Student: The target is pyridoxamine 5'-phosphate oxidase from Chloroflexota: MDSQLAAKLAQLIRSTRRASLGTLQNGGPFVSMILIAPSADLCNYYMHISRLAQHTQDITADPRVGLLFMEKDDGSADPQQLSRVSITGRAFEASSGDLDYSQAQSLYLERYPASAPYFTFPDFRLFRIKAEAGRFVAGFAKAINLTVEDLKQASQT

The starting minibinder is: GREERALNTFVYQGRLMVAKGFTEAEVDAFAFHIRQILDEFVDDPEAYLAEFYRRVAAGGTPEARELVELIRERLQ

The predicted pose of the binder on its target:
């Protein structure tokens, strides 16, 4: 992946706070919106979500998920030219006993400091989405399938 | 069911907030969370909230009444 595409991909992911989350509800698609916090290498994505919500129940039953990041549409350009990336992966609850839990919590709260009160709510749990593949559409007629190594490469920009 | 489990969770959280003390930011976050769950799967939000308020305020303390009033205000 050339360095300009890598930089555009990283910028799209890092600049996105609200992402679309796809989950499997009884085998069918369910889509919701979440606050997303990417790891430095862009291979893990953190969300802090309630066990009461449908997407959390879906993930508990089947960990397969998709994420969609879309360039913001201000109405000035052809919407088909706007960049987007789909990431597929699996979501698992990060246990408070895990060695990296406090690192993930800090990463999330650095990005979303107003979310601190939700960590006092017993039904909210931190989840990690581990990326497995993706597809980046950088603009008109520019589409690239992504491996985990491509995400790591993009993270170095 | 799902509505009952959520109500029990909210009552538990409300009672914890009464016992520990609460900030305005925590009240805002809690009210927002309740709103999202009401919108997602609660059939009769008015009756549901009435029961929530009743169970949190059942201890009769000024702190419980204050929390209930602050949440009610945000959910209007």
């Amino acid at each position: 992946m050339d360095s300009q595409l890598a930089a555009k991909l990283a910028q799209l992911i890092r600049s996105t706070r609200r992402a679309s989350l796809g989950t499997l509800q009884n085998g069918g698609p369910f889509v919701s919106m979440i606050l997303i916090a990417p790891s430095a290498d862009l291979c893990n994505y953190y969300m802090h979500i309630s066990r009461l919500a449908q997407h959390t129940q879906d993930i508990t039953a089947d960990p397969r998920v998709g994420l969609l990041f879309m360039e913001k549409d201000d109405g000035s350009a052809d919407p088909q030219q706007l960049s987007r990336v789909s990431i597929t992966g699996r979501a698992f609850e990060a246990s408070s006993g895990d060695l990296d839990y406090s690192q993930a919590q800090s990463l999330y709260l650095e990005r979303y400091p107003a979310s601190a009160p939700y960590f006092t709510f017993p039904d909210f749990r931190l989840f990690r989405i581990k990326a497995e593949a993706g597809r980046f559409v950088a603009g008109f007629a520019k589409a690239i399938n992504l491996t985990v190594e491509d995400l790591k490469q993009a993270s170095q920009t | 069911g799902r509505e009952e489990r959520a109500l029990n969770t909210f009552v538990y959280q409300g009672r914890l907030m009464v016992a520990k003390g609460f900030t305005e930011a925590e009240v805002d976050a809690f009210a927002f969370h309740i709103r999202q769950i009401l919108d997602e799967f609660v059939d009769d939000p008015e009756a549901y909230l009435a029961e929530f308020y009743r169970r949190v305020a059942a201890g009769g303390t000024p702190e419980a009444r204050e929390l209930v009033e602050l949440i009610r205000e945000r959910l209007q």

Tutor: Every structure and every effect on binding here is a computational prediction, not a measurement.

Student: What does the first round, Phe32Glu/His33Lys/Glu40Phe, do to the binder?

Tutor: On the target, Phe32 grazes Tyr118, His33 hydrogen-bonds to Asp123 and rests against Phe124, and Glu40 bonds to the Gln54 backbone. Predicted affinity decreases sharply, and the binder cannot be placed reliably. Losing those hydrogen bonds may be responsible.

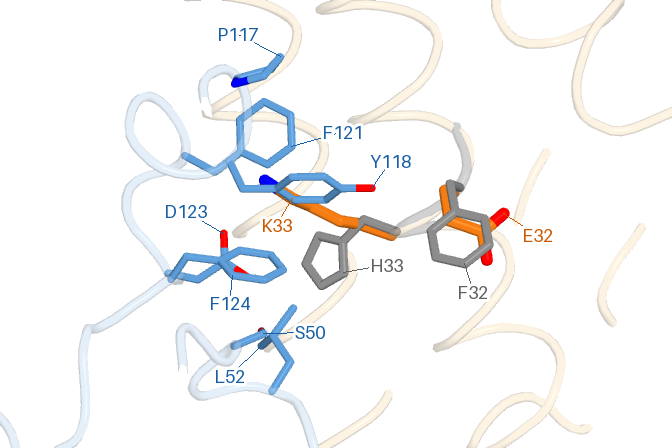
His33Lys/Phe32Glu overlaid on the earlier pose near the target's Tyr118, Asp123 and Phe124, with old side chains gray, new ones orange and target residues blue. Each close-up shows one of several predicted models, with close polar atoms joined by dashes; a bond that most other predictions lack is treated as absent in the text.

Student: And Glu26Asp/Glu40Arg/Phe41Met?

Tutor: Besides Glu40's bond, this alters light contacts from Glu26 to the target's Pro117, Thr120 and Phe121, and from Phe41 to its Leu52. The predicted effect is strongly negative. No dependable complex emerges, so the charge reversal at 40 is only a suspect.

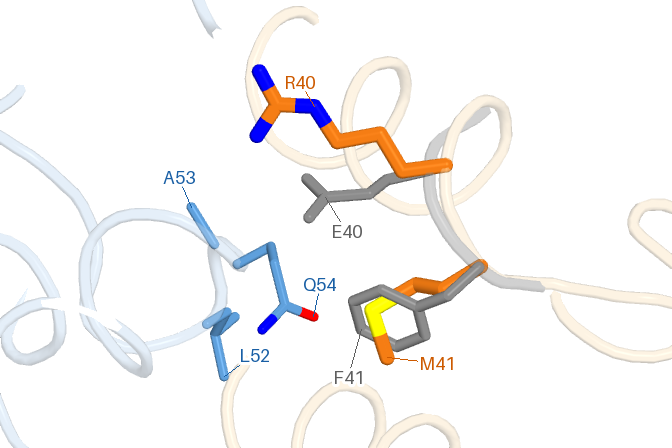
Glu40Arg/Phe41Met overlaid on the earlier pose near the target's Leu52 and Gln54.

Student: What about Ala6Trp/Glu40Lys?

Tutor: Ala6 sits against the target's Leu52, and Glu40 holds its Gln54 backbone. The pair is predicted to diminish binding greatly, again leaving the placement uncertain. Tryptophan may be too bulky here, though lysine could also be responsible.

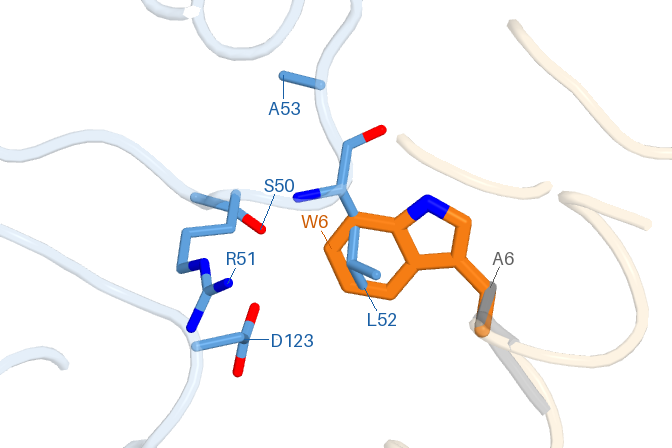
Ala6Trp overlaid on the earlier pose near the target's Arg51 and Leu52.

Student: How does Gln36Asp/Glu69Arg fare?

Tutor: Neither original residue consistently touches the target. The round is predicted to be neutral. The replacements make no lasting contact either, which probably explains why their charges matter little.

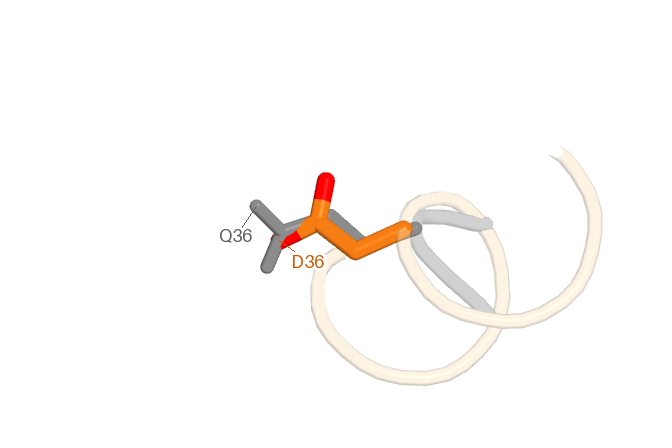
Gln36Asp, with no target residue close enough to draw.

Student: Next is Phe32Asn/Phe41Ile/Pro62Glu.

Tutor: The phenylalanines brush the target's Tyr118 and Leu52, respectively, while Pro62 makes no regular contact. Predicted affinity hardly changes. Asn32 still brushes Tyr118, Ile41 and Glu62 stay clear, and the binder's Arg2 gains a bond to the Leu52 backbone. Both rings seem dispensable, and the starting design remains the baseline.

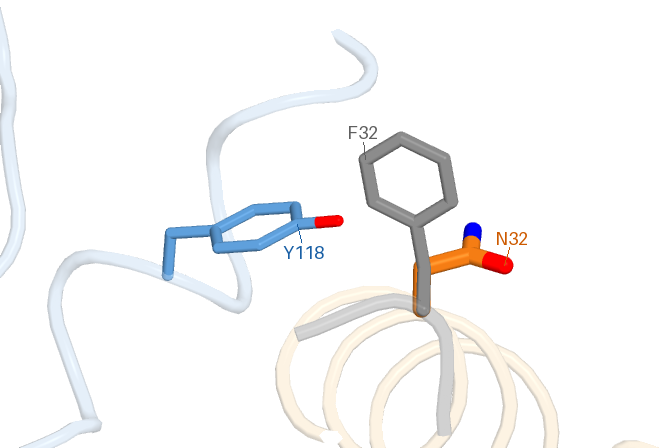
Phe32Asn beside the target's Tyr118.

Student: What happens with Phe10Tyr/Gln13Met?

Tutor: Phe10 lies against the target's Leu52, and Gln13 against its Phe121 and Pro122. This is predicted to be highly deleterious, with no trustworthy bound arrangement. Tyrosine's hydroxyl may suit a hydrophobic contact poorly, but its effect cannot be separated from methionine's.

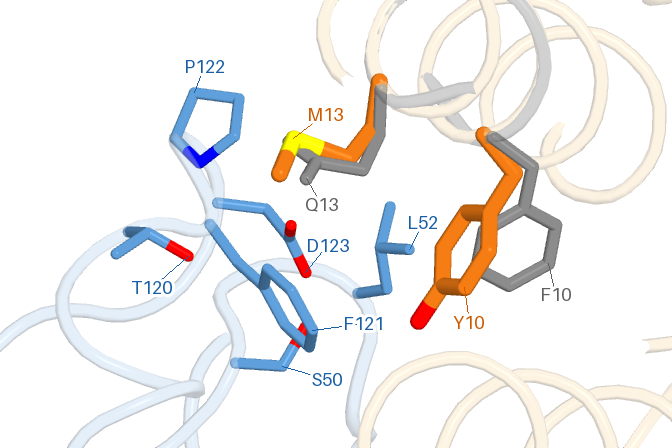
Gln13Met/Phe10Tyr overlaid on the earlier pose near the target's Leu52, Phe121 and Pro122.

Student: And Arg5Asp/Leu16Arg/Glu26Gln?

Tutor: Arg5 and Leu16 have no stable partners, and Glu26 skims the target's Pro117, Thr120 and Phe121. Predicted affinity increases, making this the baseline. Asp5 forms a salt bridge with the target's Arg51, Gln26 hydrogen-bonds to Thr120, and Arg16 bonds to that threonine's backbone. The binder's Thr9 also gains a bond to Arg51, and Arg2 to the Leu52 backbone. Better charge pairing and added hydrogen bonds plausibly contribute together.

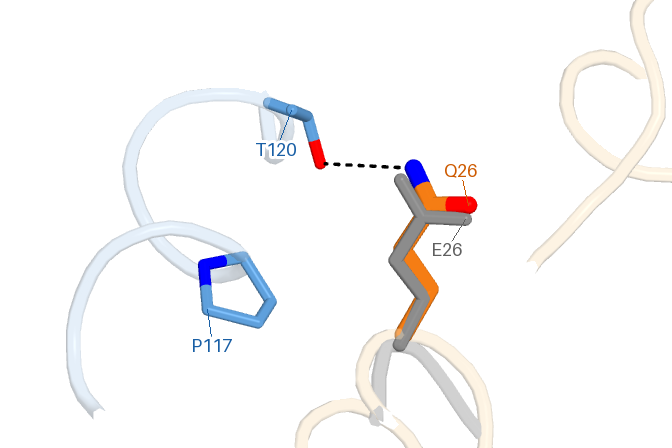
Glu26Gln beside the target's Pro117 and Thr120.

Student: From there, what does Glu40Arg/Phe41Leu do?

Tutor: Glu40 bonds to the target's Gln54 backbone, and Phe41 grazes its Leu52. The predicted effect is negative. Both replacements lose touch, and the binder's Arg2 loses its Leu52 bond, although Arg16 now meets Pro122. Since Phe41 seemed dispensable earlier, losing glutamate is the likelier cause.

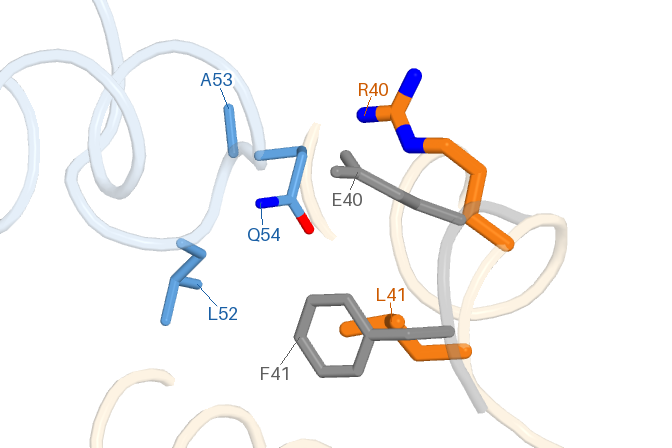
Glu40Arg/Phe41Leu near the target's Leu52, Ala53 and Gln54.

Student: How about Asp5Glu/Phe30Leu?

Tutor: Asp5 pairs with the target's Arg51, and the binder's Phe30 leans on its Phe121. These substitutions are predicted to diminish binding. Both contacts survive, and Glu5 also reaches Leu52, so the contacts offer no clear explanation. Leucine may match Phe121 less well than another ring does.

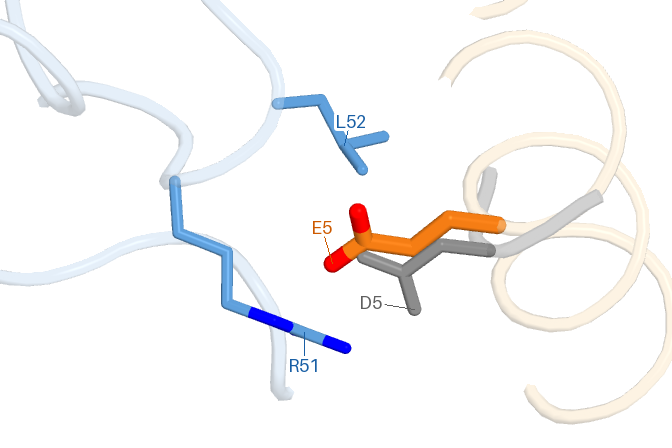
Asp5Glu beside the target's Arg51 and Leu52.

Student: And Asp5Glu/Ala29Gly?

Tutor: Asp5 has its salt bridge, while Ala29 nestles among the target's Pro117, Tyr118 and Phe121. Predicted affinity decreases steeply. Glu5 behaves as before and the binder's Gln13 gains contact with Pro122, but Gly29 only skims the two aromatic rings. Removing the methyl probably leaves a gap and may loosen the helix.

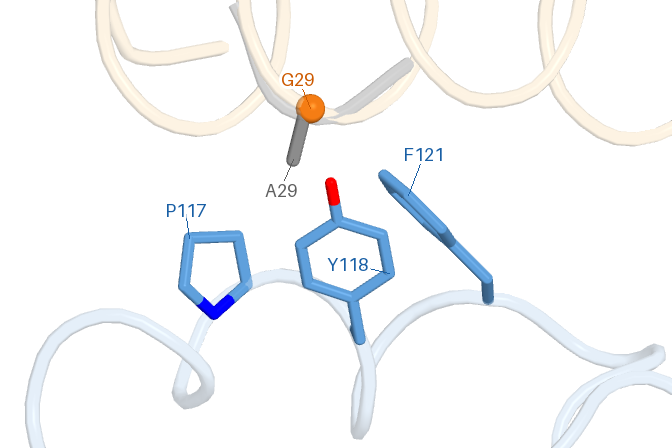
Ala29Gly beside the target's Pro117, Tyr118 and Phe121.

Student: What comes of Gln13Thr/Ala19Glu?

Tutor: Gln13 rests on the target's Phe121, and Ala19 has no regular partner. The pair is predicted to boost binding and becomes the baseline. Thr13 contacts both Phe121 and Pro122, while Glu19 stays clear. The binder's Gln26 settles against Pro117, though Arg16 loses its Thr120 bond. Compact threonine may fit this nonpolar patch better, but it is not tested alone.

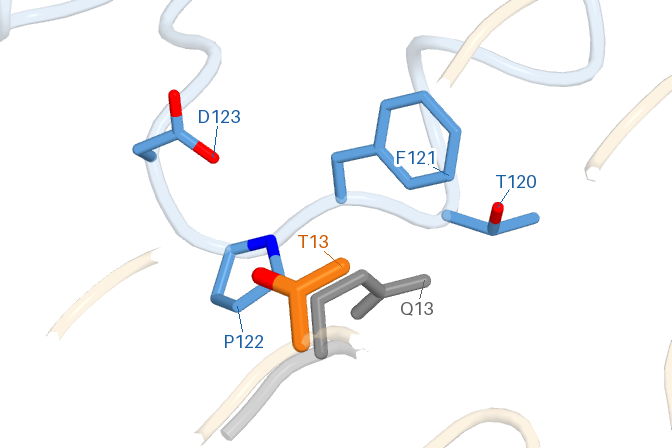
Gln13Thr beside the target's Phe121 and Pro122.

Student: Then Gln26Arg/Glu40Arg?

Tutor: Gln26 touches the target's Pro117 and bonds to its Thr120, while Glu40 bonds to its Gln54 backbone. The predicted effect is heavily negative. Arg26 lies against Pro117 and Phe121, Arg40 merely grazes the target's Phe30, Ala53 and Gln54, and the binder's Thr9 leaves Leu52. Loose contacts apparently cannot replace the lost hydrogen bonds.

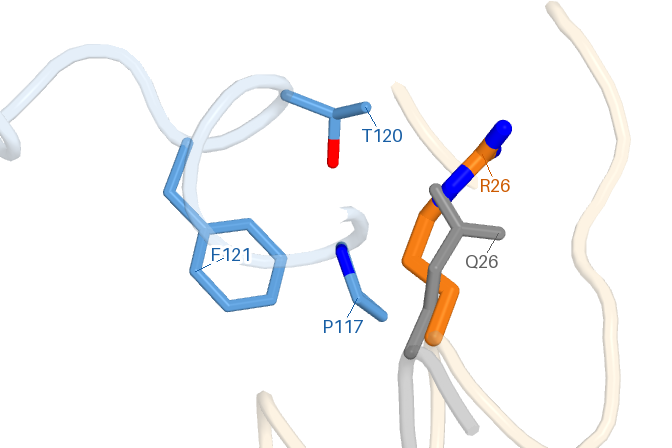
Gln26Arg beside the target's Pro117, Thr120 and Phe121.

Student: What about Thr9Leu/His33Tyr?

Tutor: Thr9 bonds to the target's Arg51 and touches its Leu52 and Asp123. His33 bonds to Asp123 and touches Phe124. The round is predicted to be severely deleterious. Tyr33 keeps those partners and adds a bond to the target's Ser50, but Leu9 cannot bond to Arg51. The binder also loses Arg2's bond to Gln54, Asp5's salt bridge and Phe10's contact with Leu52. The larger side chains may push its first helix out of position.

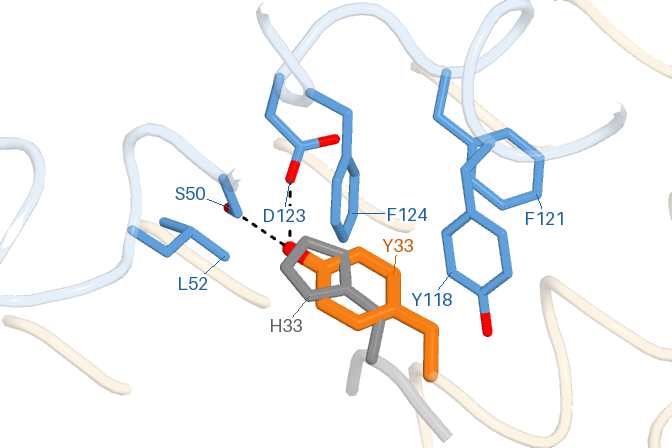
His33Tyr beside the target's Ser50, Asp123 and Phe124.

Student: And Phe32Asn/Phe41Val?

Tutor: These rings lightly touch the target's Tyr118 and Leu52, respectively. Predicted affinity stays about level, so the baseline stands. Asn32 now hydrogen-bonds to Tyr118, while Val41 has no lasting contact. An extra bond at a peripheral position seems to add little.

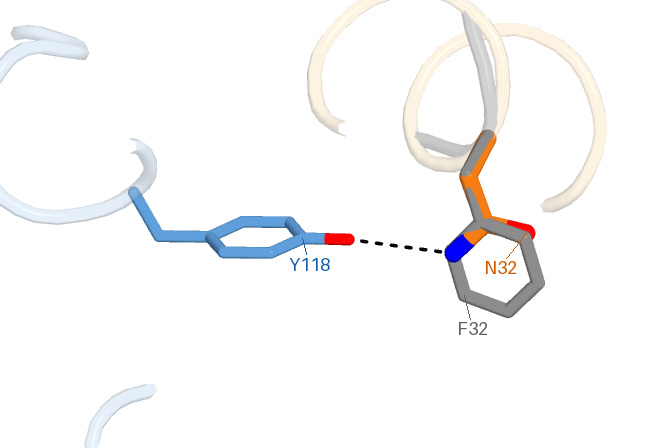
Phe32Asn next to the target's Tyr118.

Student: How does Ala29Gln/Phe30Gln fare?

Tutor: Ala29 sits among the target's Pro117, Tyr118 and Phe121, and the binder's Phe30 also meets Phe121. The change is predicted to diminish binding substantially. Those contacts persist, and Gln29 adds backbone bonds to the target's Ala114 and Tyr118. Burying polar amides against this hydrophobic patch may cost more than the bonds return.

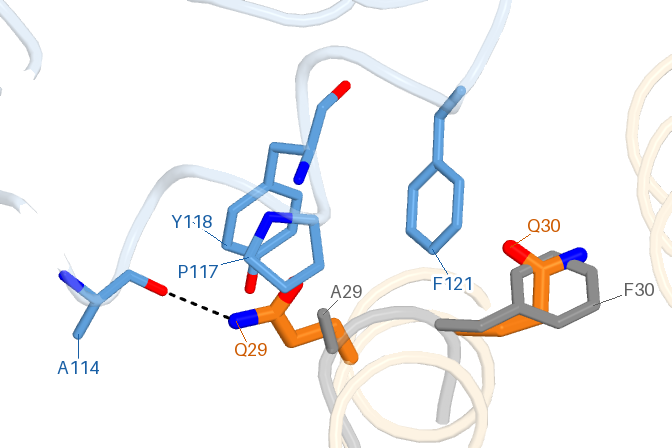
Ala29Gln/Phe30Gln near the target's Ala114, Tyr118 and Phe121.

Student: And Ala29Arg/Ile37Asn?

Tutor: Ala29 occupies that same niche, and Ile37 presses against the target's Leu52. Predicted affinity decreases. Arg29 keeps alanine's partners and bonds to the target's Ala114 backbone, but Asn37 only brushes Leu52. The binder's Asp5 salt bridge and Glu40 bond both disappear. Crowding at 29 and poorer hydrophobic contact at 37 could each contribute.

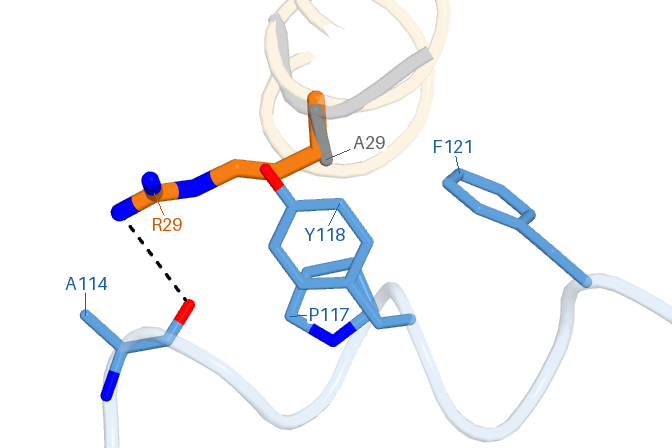
Arg29, from Ala29Arg, beside the target's Ala114, Pro117, Tyr118 and Phe121.

Student: What does Val42Ser/Tyr48Val do?

Tutor: Val42, in a loop, and Tyr48, in the third helix, have no persistent target contact. The pair is predicted to be beneficial and becomes the baseline. Neither replacement engages the target, but the binder's Arg16, Ile37 and Glu40 now sit against the target's Pro122, Ala53 and Gln54, respectively. The effect is presumably indirect, perhaps a shift in how the helices settle.

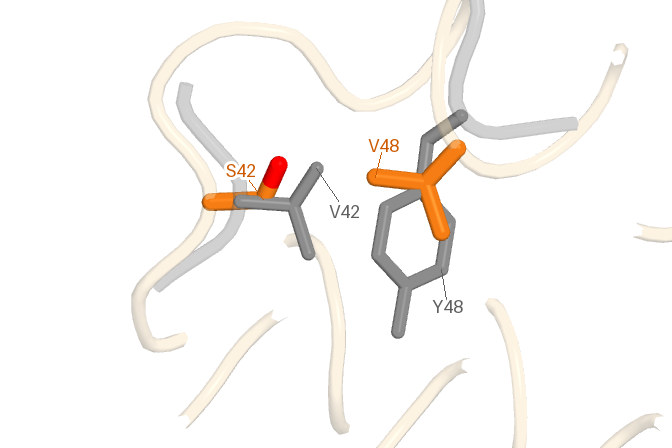
Val42Ser/Tyr48Val, with no target residue close enough to draw.

Student: Next is Ala29Gln/Phe30Trp/Phe32Met.

Tutor: Ala29 contacts the target's Pro117, Tyr118 and Phe121, with the binder's Phe30 on Phe121 and Phe32 grazing Tyr118. The predicted effect is strongly negative. The replacements keep those partners, and Gln29 bonds to the target's Ala114 backbone, but the binder's Thr13 loses Phe121 and Arg16 loses Pro122. Added bulk may wedge the first helix away.

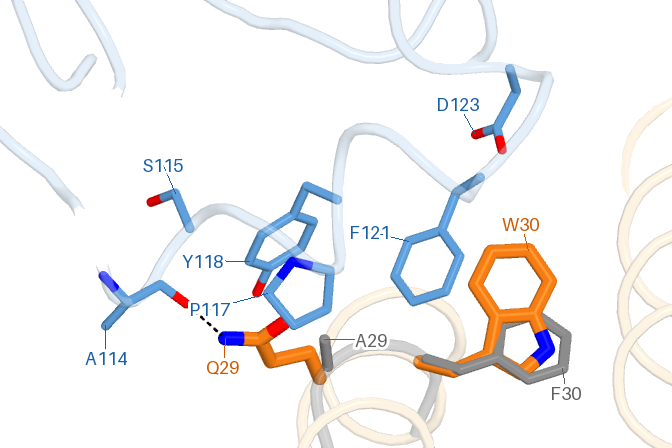
Ala29Gln/Phe30Trp near the target's Ala114, Pro117, Tyr118 and Phe121.

Student: And Arg16Tyr/Glu40Gln?

Tutor: Arg16 rests on the target's Pro122, while Glu40 touches its Gln54 and bonds to that residue's backbone. Predicted affinity decreases. Gln40 preserves both interactions, whereas Tyr16 only skims Thr120. Losing the Pro122 contact or glutamate's charge could explain the decline.

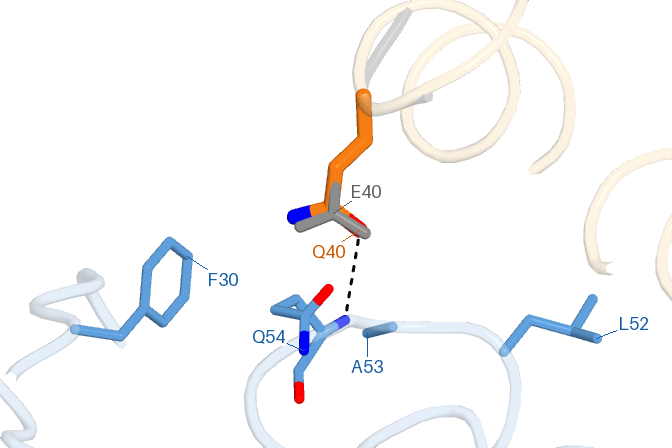
Glu40Gln beside the target's Ala53 and Gln54.

Student: Which design comes out best?

Tutor: The one carrying Arg5Asp/Gln13Thr/Leu16Arg/Ala19Glu/Glu26Gln/Val42Ser/Tyr48Val, with a confidently modelled interface and far better predicted binding than the start: GREEDALNTFVYTGRRMVEKGFTEAQVDAFAFHIRQILDEFSDDPEAVLAEFYRRVAAGGTPEARELVELIRERLQ

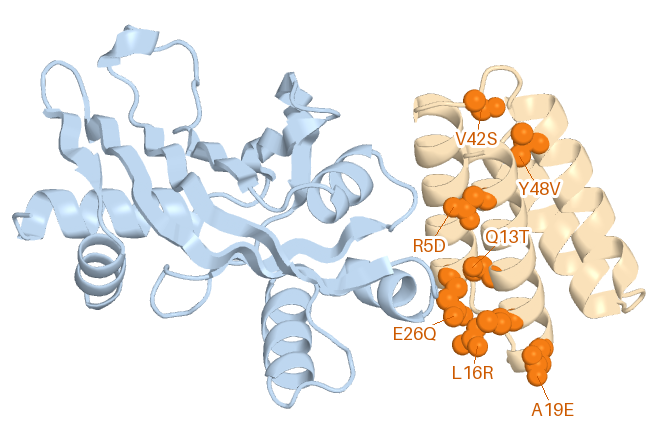
The final complex, with the target pale blue, the binder pale orange and side chains that differ from the start as orange spheres.

Student: What does this target want from a binder?

Tutor: The predictions favor two helices spanning two target patches, though the grouped substitutions leave individual preferences tentative. At the patch from Arg51 to Gln54, they favor hydrophobic Phe10 and Ile37 on the binder against the target's Leu52, with small Ala6 nearby. Around these sit the binder's polar groups: a short acid at 5 and a hydroxyl at 9 for Arg51, and Arg2 and Glu40 for Gln54.

At the target's patch from Pro117 to Phe124, they favor a close fit from the binder's Ala29, Phe30 and compact Thr13. Tyr12 and Arg16 cover the target's Pro122, while Gln26 and His33 hydrogen-bond to its Thr120 and Asp123.

Binder positions 32, 36 and 41 appear tolerant. The predictions discourage glycine or long side chains at 29, extra bulk at 9 and 33, and replacing Phe30 or Glu40, especially putting a positive charge at 40. They favor a new hydrogen bond only when the surrounding fit is preserved.